# A nanobody against copper/zinc superoxide dismutase

The target, copper/zinc superoxide dismutase (SODC) from Actinoalloteichus: MVPTGSKVAVTAWGLWDGRTNIVLGVTGLTPGHAYGAHLHQEPCGDEPEDAGPHYQNEVDPVQPSVDPAYANPENEVWLDFTPDADGEAVAMTSVGWRPTGSERRSVVIHAHHTATGEGEAGTAGERLACVTVRA

The starting nanobody: QVQLVETGGGLVQAGGSLRLSCAASGNIDDIFMRGWFRQAPGKQRELVAAIYFNGELYYADSVKGRFTISRDNTKGSVYLQMNSLKPEDTAVYYCAAVLFVRSGEDLEYWGRGTQVTVSS

Computed backbone of the complex, before any changes:
């Protein structure tokens, strides 16, 4: 559950060499709390799950994906952040590929930082907020 | 609604300088980012420089040390000082603003662009 009055912004752009940069900005979240954030396959909908799974450059044949060989910050876009004392953060990441197949996707903020271990990789808990993006 | 207008483009010899200006009008209260993008013929649009809402700056590797982004605290204008210009800096330069949203679609505004041509 995000606090009332929280706000989100996302920008993304491609680089000459085929990389993609993504920047996430947030305000009005809990200072000092570690959040997970990821690019998801689908635009936001009426239900949290409408955003679908994480976008993966190489798609894990086993879904939901929790295998570190697929659910990792090189194969997915991870934007984990910890808001400062004012409840604000800017997170930036770069991946060596460009999302394909759709004009619109989403960035979803989760309740916890992103896990990396076997059987839980890529998980970050409850979906708190969603922004539909053109990435 | 936000409107953005670029000025300051033109023709300059390599090694020279230009200063681009971007004036914003309309409701600019929830700015996440103000930035400059450029697009050369046959290439994708790329972010050249940006100022984020918390004051952090971004520069593309190709312009670091040569370009400086700044803003006017009172008028919502953003500037790009471009020094030591090279022919590869030739492009249409676009000013952009990205706003915070509560949820839903991202909210981006773009200027019409200004041509910068650097001759060798």
């Amino acid at each position: 559950m995000v606090p009332t009055g929280s706000k989100v912004a996302v920008t993304a752009w491609g680089l000459w060499d085929g990389r993609t940069n993504i920047v996430l900005g947030v305000t009005g979240l809990t200072p000092g709390h570690a959040y997970g954030a990821h690019l998801h396959q689908e635009p936001c909908g009426d239900e949290p799950e409408d955003a679908g799974p994480h976008y993966q450059n190489e798609v894990d044949p086993v879904q939901p994906s929790v295998d570190p060989a697929y659910a990792n910050p090189e194969n997915e876009v991870w934007l984990d952040f910890t808001p400062d004392a004012d409840g604000e953060a800017v997170a930036m990441t770069s991946v060596g590929w460009r999302p394909t197949g759709s004009e619109r996707r989403s960035v979803v903020i989760h309740a916890h930082h992103t896990a990396t271990g076997e059987g839980e990789a890529g998980t970050a808990g409850e979906r708190l907020a969603c922004v539909t993006v053109r990435a | 609604q936000v409107q953005l207008v670029e000025t300051g483009g033109g023709l300059v010899q390599a090694g020279g300088s230009l200063r681009l200006s971007c004036a914003a009008s309309g409701n600019i209260d929830d700015i996440f980012m103000r930035g400059w993008f450029r697009q050369a013929p046959g290439k994708q649009r790329e972010l050249v420089a940006a100022i984020y809402f918390n004051g952090e700056l971004y520069y593309a590797d190709s312009v670091k040390g040569r370009f400086t982004i700044s803003r006017d605290n009172t008028k919502g204008s953003v500037y790009l000082q471009m020094n030591s210009l090279k022919p590869e800096d030739t492009a249409v330069y676009y000013c952009a603003a990205v706003l915070f949203v509560r949820s839903g679609e991202d909210l981006e505004y773009w200027g019409r662009g200004t041509q910068v041509t650097v001759s060798s």

The site is mostly β-strand. The binder's F32 and F100 lie over the target's small A9 and G25, while binder L47 and Y58 meet target W13. CDR3 makes backbone hydrogen bonds to target V8 and T132, and binder D30, E105 and D106 form salt bridges with target K7, R104 and R134, respectively.

Every structure and outcome here is a prediction, with no binding measurement behind it. Numbering is sequential along each chain. Each candidate is built on the current lead, initially the starting nanobody, and only those that rank better are kept.

## E56R

The CDR2 replacement E56R leaves the ranking about the same. Glutamate has no lasting contact with the target and arginine only grazes target V90, so the reversed charge seems to have little to act on.

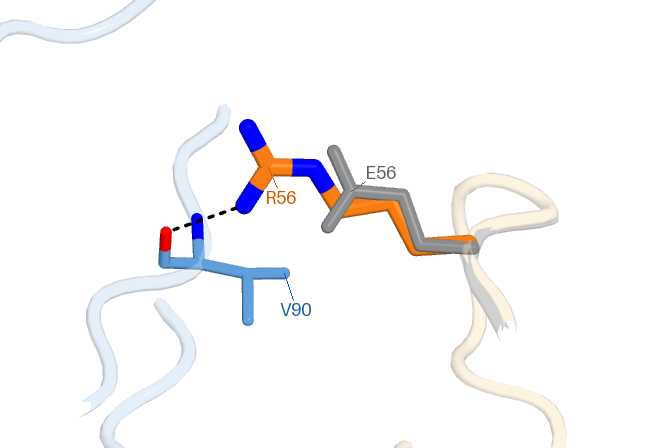
E56R near target V90, with the old side chain gray, the new one orange and target residues blue. Throughout, dashed lines are the polar contacts of just the one model drawn; the text follows the consensus of the predictions, so the two can differ.

## F100Q and G104Y

With F100Q and G104Y in CDR3, the candidate ranks far worse. Phenylalanine spans target K7 to A9 and G25 to T27, whereas polar glutamine reaches only K7. Binder positions 104 and 106 also lose their backbone hydrogen bonds to target T132. Either replacement could be responsible.

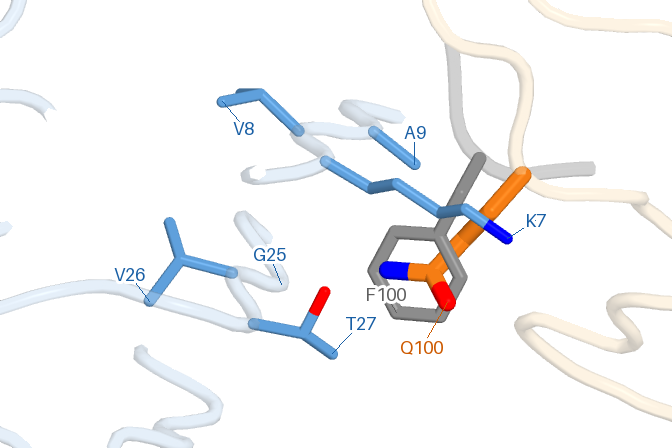
F100Q with target K7 to A9 and G25 to T27.

## Y52G

Y52G in CDR2 ranks level with the current lead. The tyrosine's contact with target V23 disappears, while binder A50, A96 and V98 settle against target W13 and may compensate. The bond from binder G104 to target T132 and the salt bridge of binder E105 also go, without net cost.

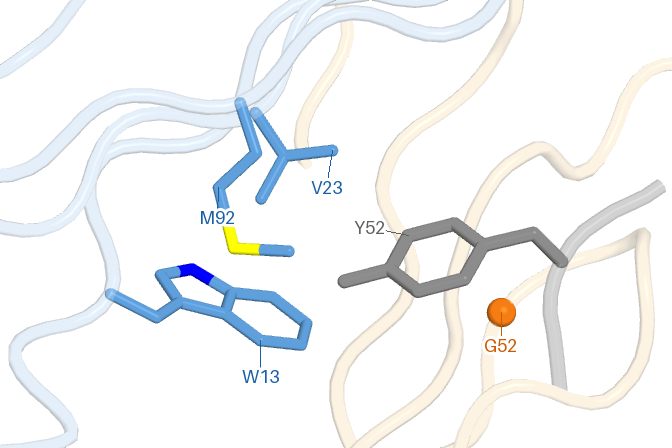
Y52G with target W13, V23 and M92.

## E56Y and S103T

Pairing E56Y with S103T ranks worse. The tyrosine only skims target M92, and threonine, like serine, hardly reaches target C130. Elsewhere, binder F32 leaves target V23, and binder E105 leaves target R104 and T132, so the cost may be indirect.

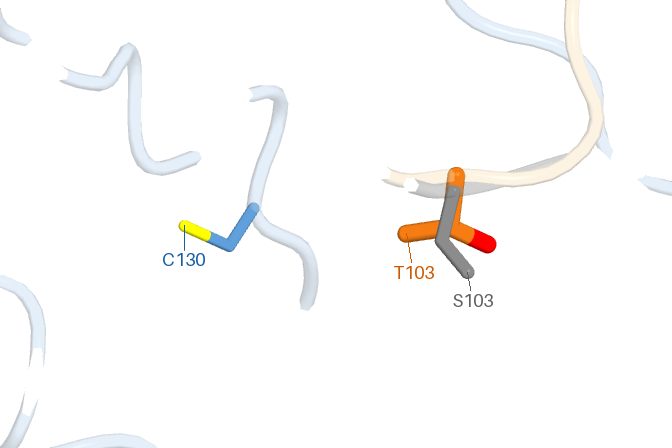
S103T beside target C130.

## R102L

The candidate carrying R102L in CDR3 ranks worse. Arginine only brushes target S6, whereas leucine rests against target K7, and binder E105 loses its contact with target T132. These small changes do not clearly explain the decline.

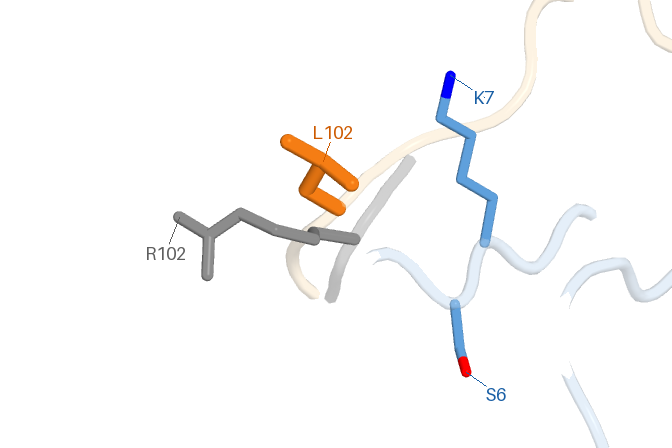
R102L with target S6 and K7.

## Y58V and G104N

Together, Y58V and G104N make little difference to the ranking. Position 58 in CDR2 trades target W13 for M92, and asparagine loses glycine's backbone bond to target T132. The whole nanobody shifts, bringing its framework R38 and A40 against target W16, which may offset the losses.

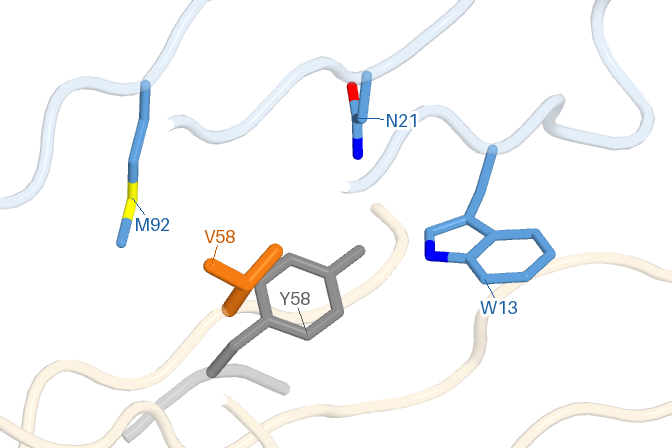
Y58V with target W13, N21 and M92.

## Y52L

Y52L ranks better and becomes the current lead. Leucine lies against target V90, where tyrosine met V23. Since glycine here is neutral, the gain plausibly reflects a good aliphatic fit more than removal of the ring. Binder R102 also moves against the like-charged target K7, and binder Q44 gains a hydrogen bond to target R98, a bond that E56R produces without benefit.

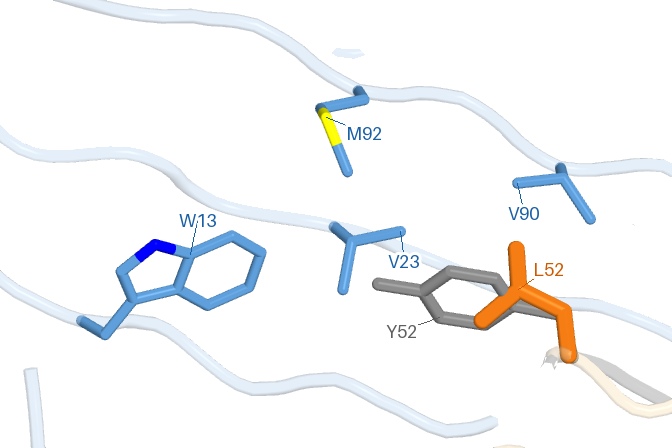
Y52L with target W13, V23, V90 and M92.

## F100V

On its own, F100V ranks far worse. Valine keeps target K7 and A9 but gives up V8 and G25 to T27, and neighbouring binder V101 loses target V131. Hydrophobicity alone appears insufficient: covering both strands probably takes the reach and flat face of a ring.

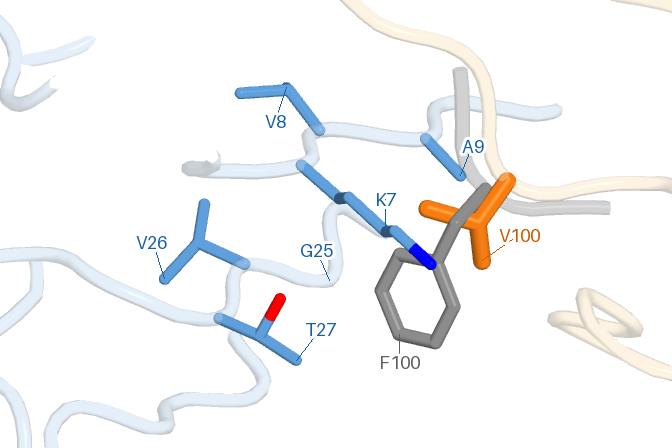
F100V with target K7 to A9 and G25 to T27.

## R102Y and D106E

The ranking holds steady with R102Y and D106E. Tyrosine lies against target G5 and K7, removing a close approach of positive charges. Glutamate keeps the backbone bond to target T132 and reaches V133, but exchanges the R134 salt bridge for a hydrogen bond to that residue's backbone. Gains and losses may cancel.

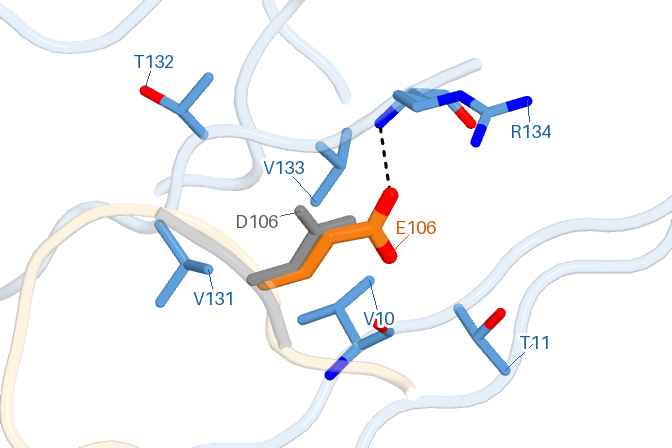
D106E with target V10, T11 and V131 to R134.

## N54S and E105G

Combining N54S in CDR2 with E105G in CDR3 ranks worse. Position 54 gives up only a marginal contact with target V90. Glycine removes the salt bridge to target R104 and most contact with T132, while binder D106 loses its bonds to target T132 and R134. A looser CDR3 is a plausible cause, although binder L52 also leaves target V90.

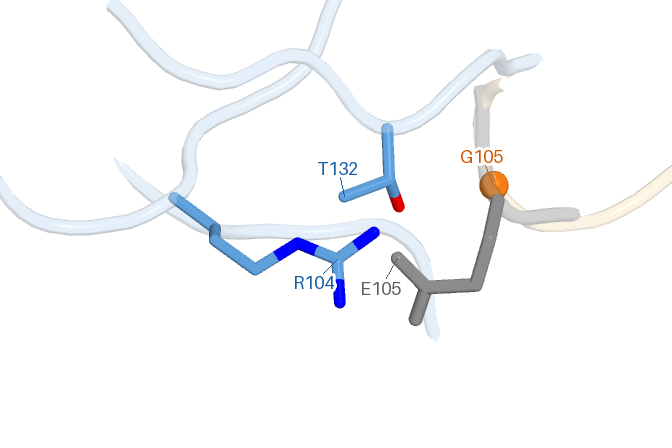
E105G with target R104 and T132.

## M33F and D106S

M33F with D106S ranks better, and both join the current lead. In CDR1, phenylalanine keeps methionine's contact with target T11 and adds an aromatic partner, W13. Serine gives up the salt bridge to target R134, but keeps the backbone bond to T132 and adds one from its hydroxyl. Binder G104 also bonds to the backbone of target C130, and binder R102 moves off target K7. The credit cannot be divided between the replacements.

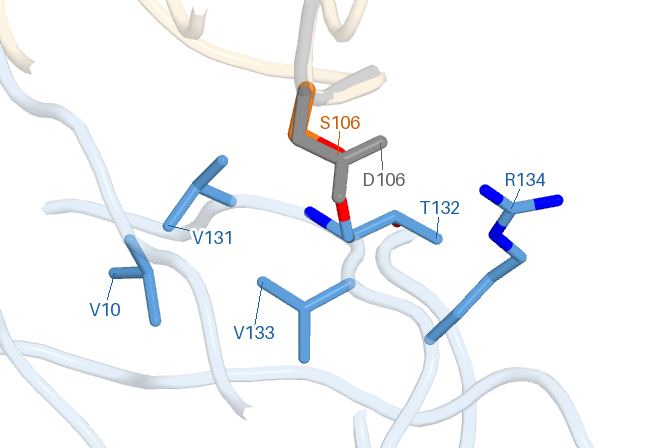
D106S with target V10 and V131 to R134.

## R102K

R102K ranks on a par with the current lead. Both side chains are positive and make only glancing contact around target S6 and V8, so the interface hardly changes.

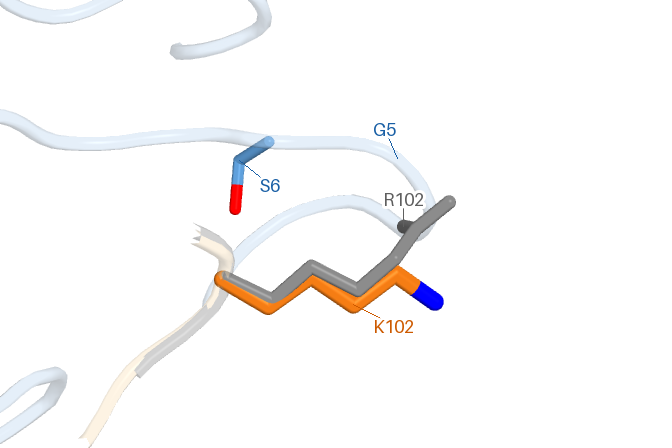
R102K with target G5 and S6.

## D30Q

With D30Q in CDR1, the ranking is essentially unchanged. Glutamine stays against target K7 and substitutes a hydrogen bond for the salt bridge, suggesting that a neutral polar partner suffices for this lysine.

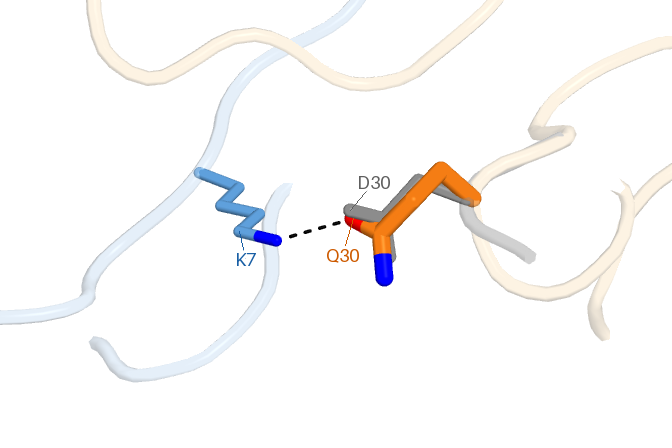
D30Q beside target K7.

## F32M and V101E

The candidate with F32M and V101E ranks worse. Methionine in CDR1 retains target A9, V23 and G25 but loses L24. Glutamate in CDR3 keeps the backbone bond to target V8 but loses valine's contact with V131. Both thin the nonpolar packing, and either may account for the drop.

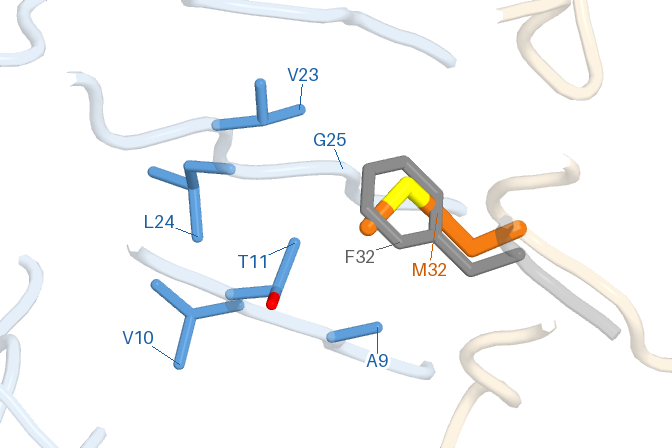
F32M with target A9 to T11 and V23 to G25.

## D30N

D30N leaves the ranking much as it is. Asparagine, like glutamine, rests against target K7 with a hydrogen bond in place of the salt bridge. The negative charge again appears dispensable.

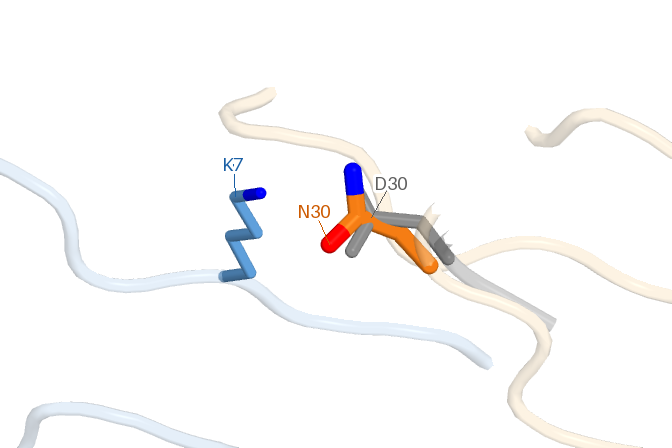
D30N beside target K7.

## V101H and G104V

V101H and G104V together rank far worse. Histidine loses both the backbone bond to target V8 and the contact with V131, and adjacent binder F100 loses target V26. Valine at 104 still bonds to target T132 but no longer to C130. Added bulk at either position may disturb how CDR3 lies along the strands.

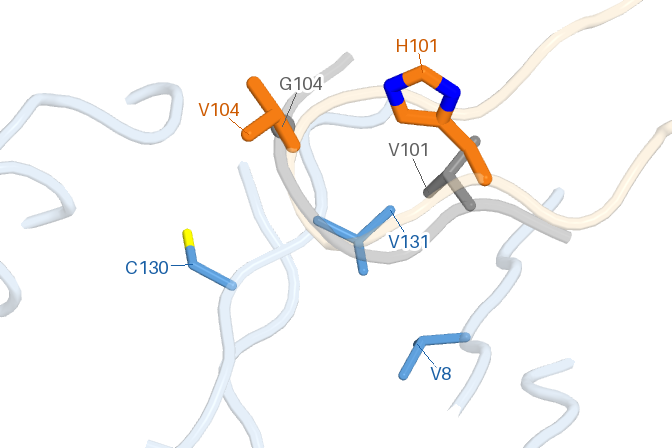
G104V and V101H with target V8, C130 and V131.

## E108K

The CDR3 replacement E108K ranks better and is kept. Lysine preserves glutamate's hydrogen bond to target T11 and adds one to the backbone of A12. Its amino group can donate to a backbone carbonyl, as a carboxylate cannot, which may explain the gain. Meanwhile, the hydroxyl of binder S106 switches from target T132 to V10, and binder G104 loses its bond to target C130.

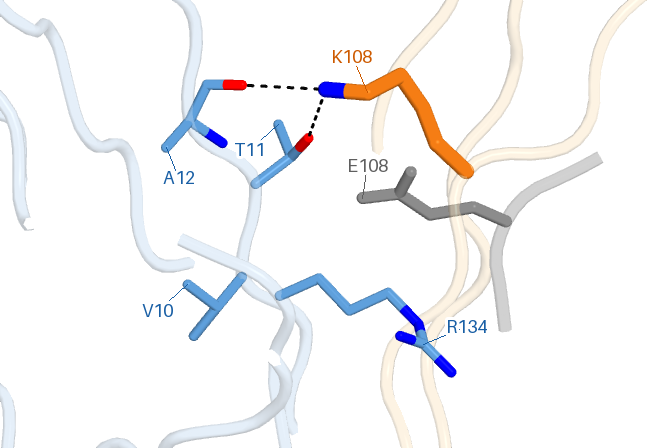
E108K with target V10, T11, A12 and R134.

## The resulting design

The best design carries M33F, Y52L, D106S and E108K. It ranks far better than the start, and its interface is predicted with confidence.

Its sequence: QVQLVETGGGLVQAGGSLRLSCAASGNIDDIFFRGWFRQAPGKQRELVAAILFNGELYYADSVKGRFTISRDNTKGSVYLQMNSLKPEDTAVYYCAAVLFVRSGESLKYWGRGTQVTVSS

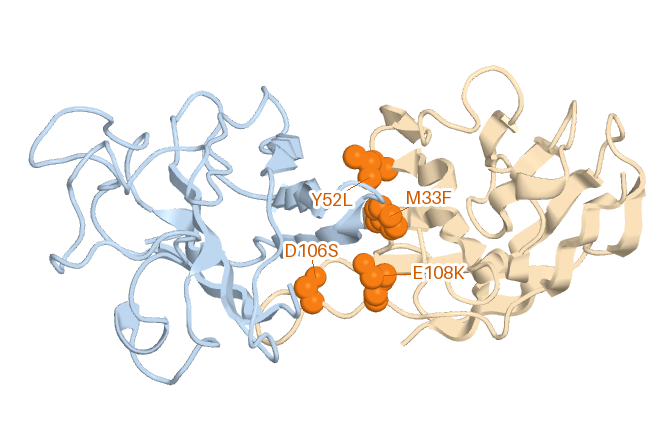
The final complex, with the target pale blue, the binder pale orange and side chains that differ from the start as orange spheres.

## What this target wants from a binder

The predictions favor aromatic cover across the strands. The clearest case is binder F100, over target K7 to A9 and G25 to T27. Binder F32 near target V23 and F33 against W13 fit the pattern, though their evidence comes from paired replacements. At binder position 52, leucine against target V90 is preferred to tyrosine or glycine.

They also favor a CDR3 that hydrogen-bonds to the target's backbone: nonpolar V101 to target V8, small G104 and S106 to target T132, and the donor K108 to target A12. Binder E105 pairs with target R104 and R134, although its R104 bridge is sometimes lost without penalty. Binder position 30 accepts acidic or amide side chains, and 102 accepts arginine or lysine.

The binder changes to avoid are a smaller side chain at 100 and leucine at 102. Paired replacements also caution against glutamate or histidine at 101, methionine at 32, tyrosine or valine at 104, E105G with N54S, and E56Y with S103T.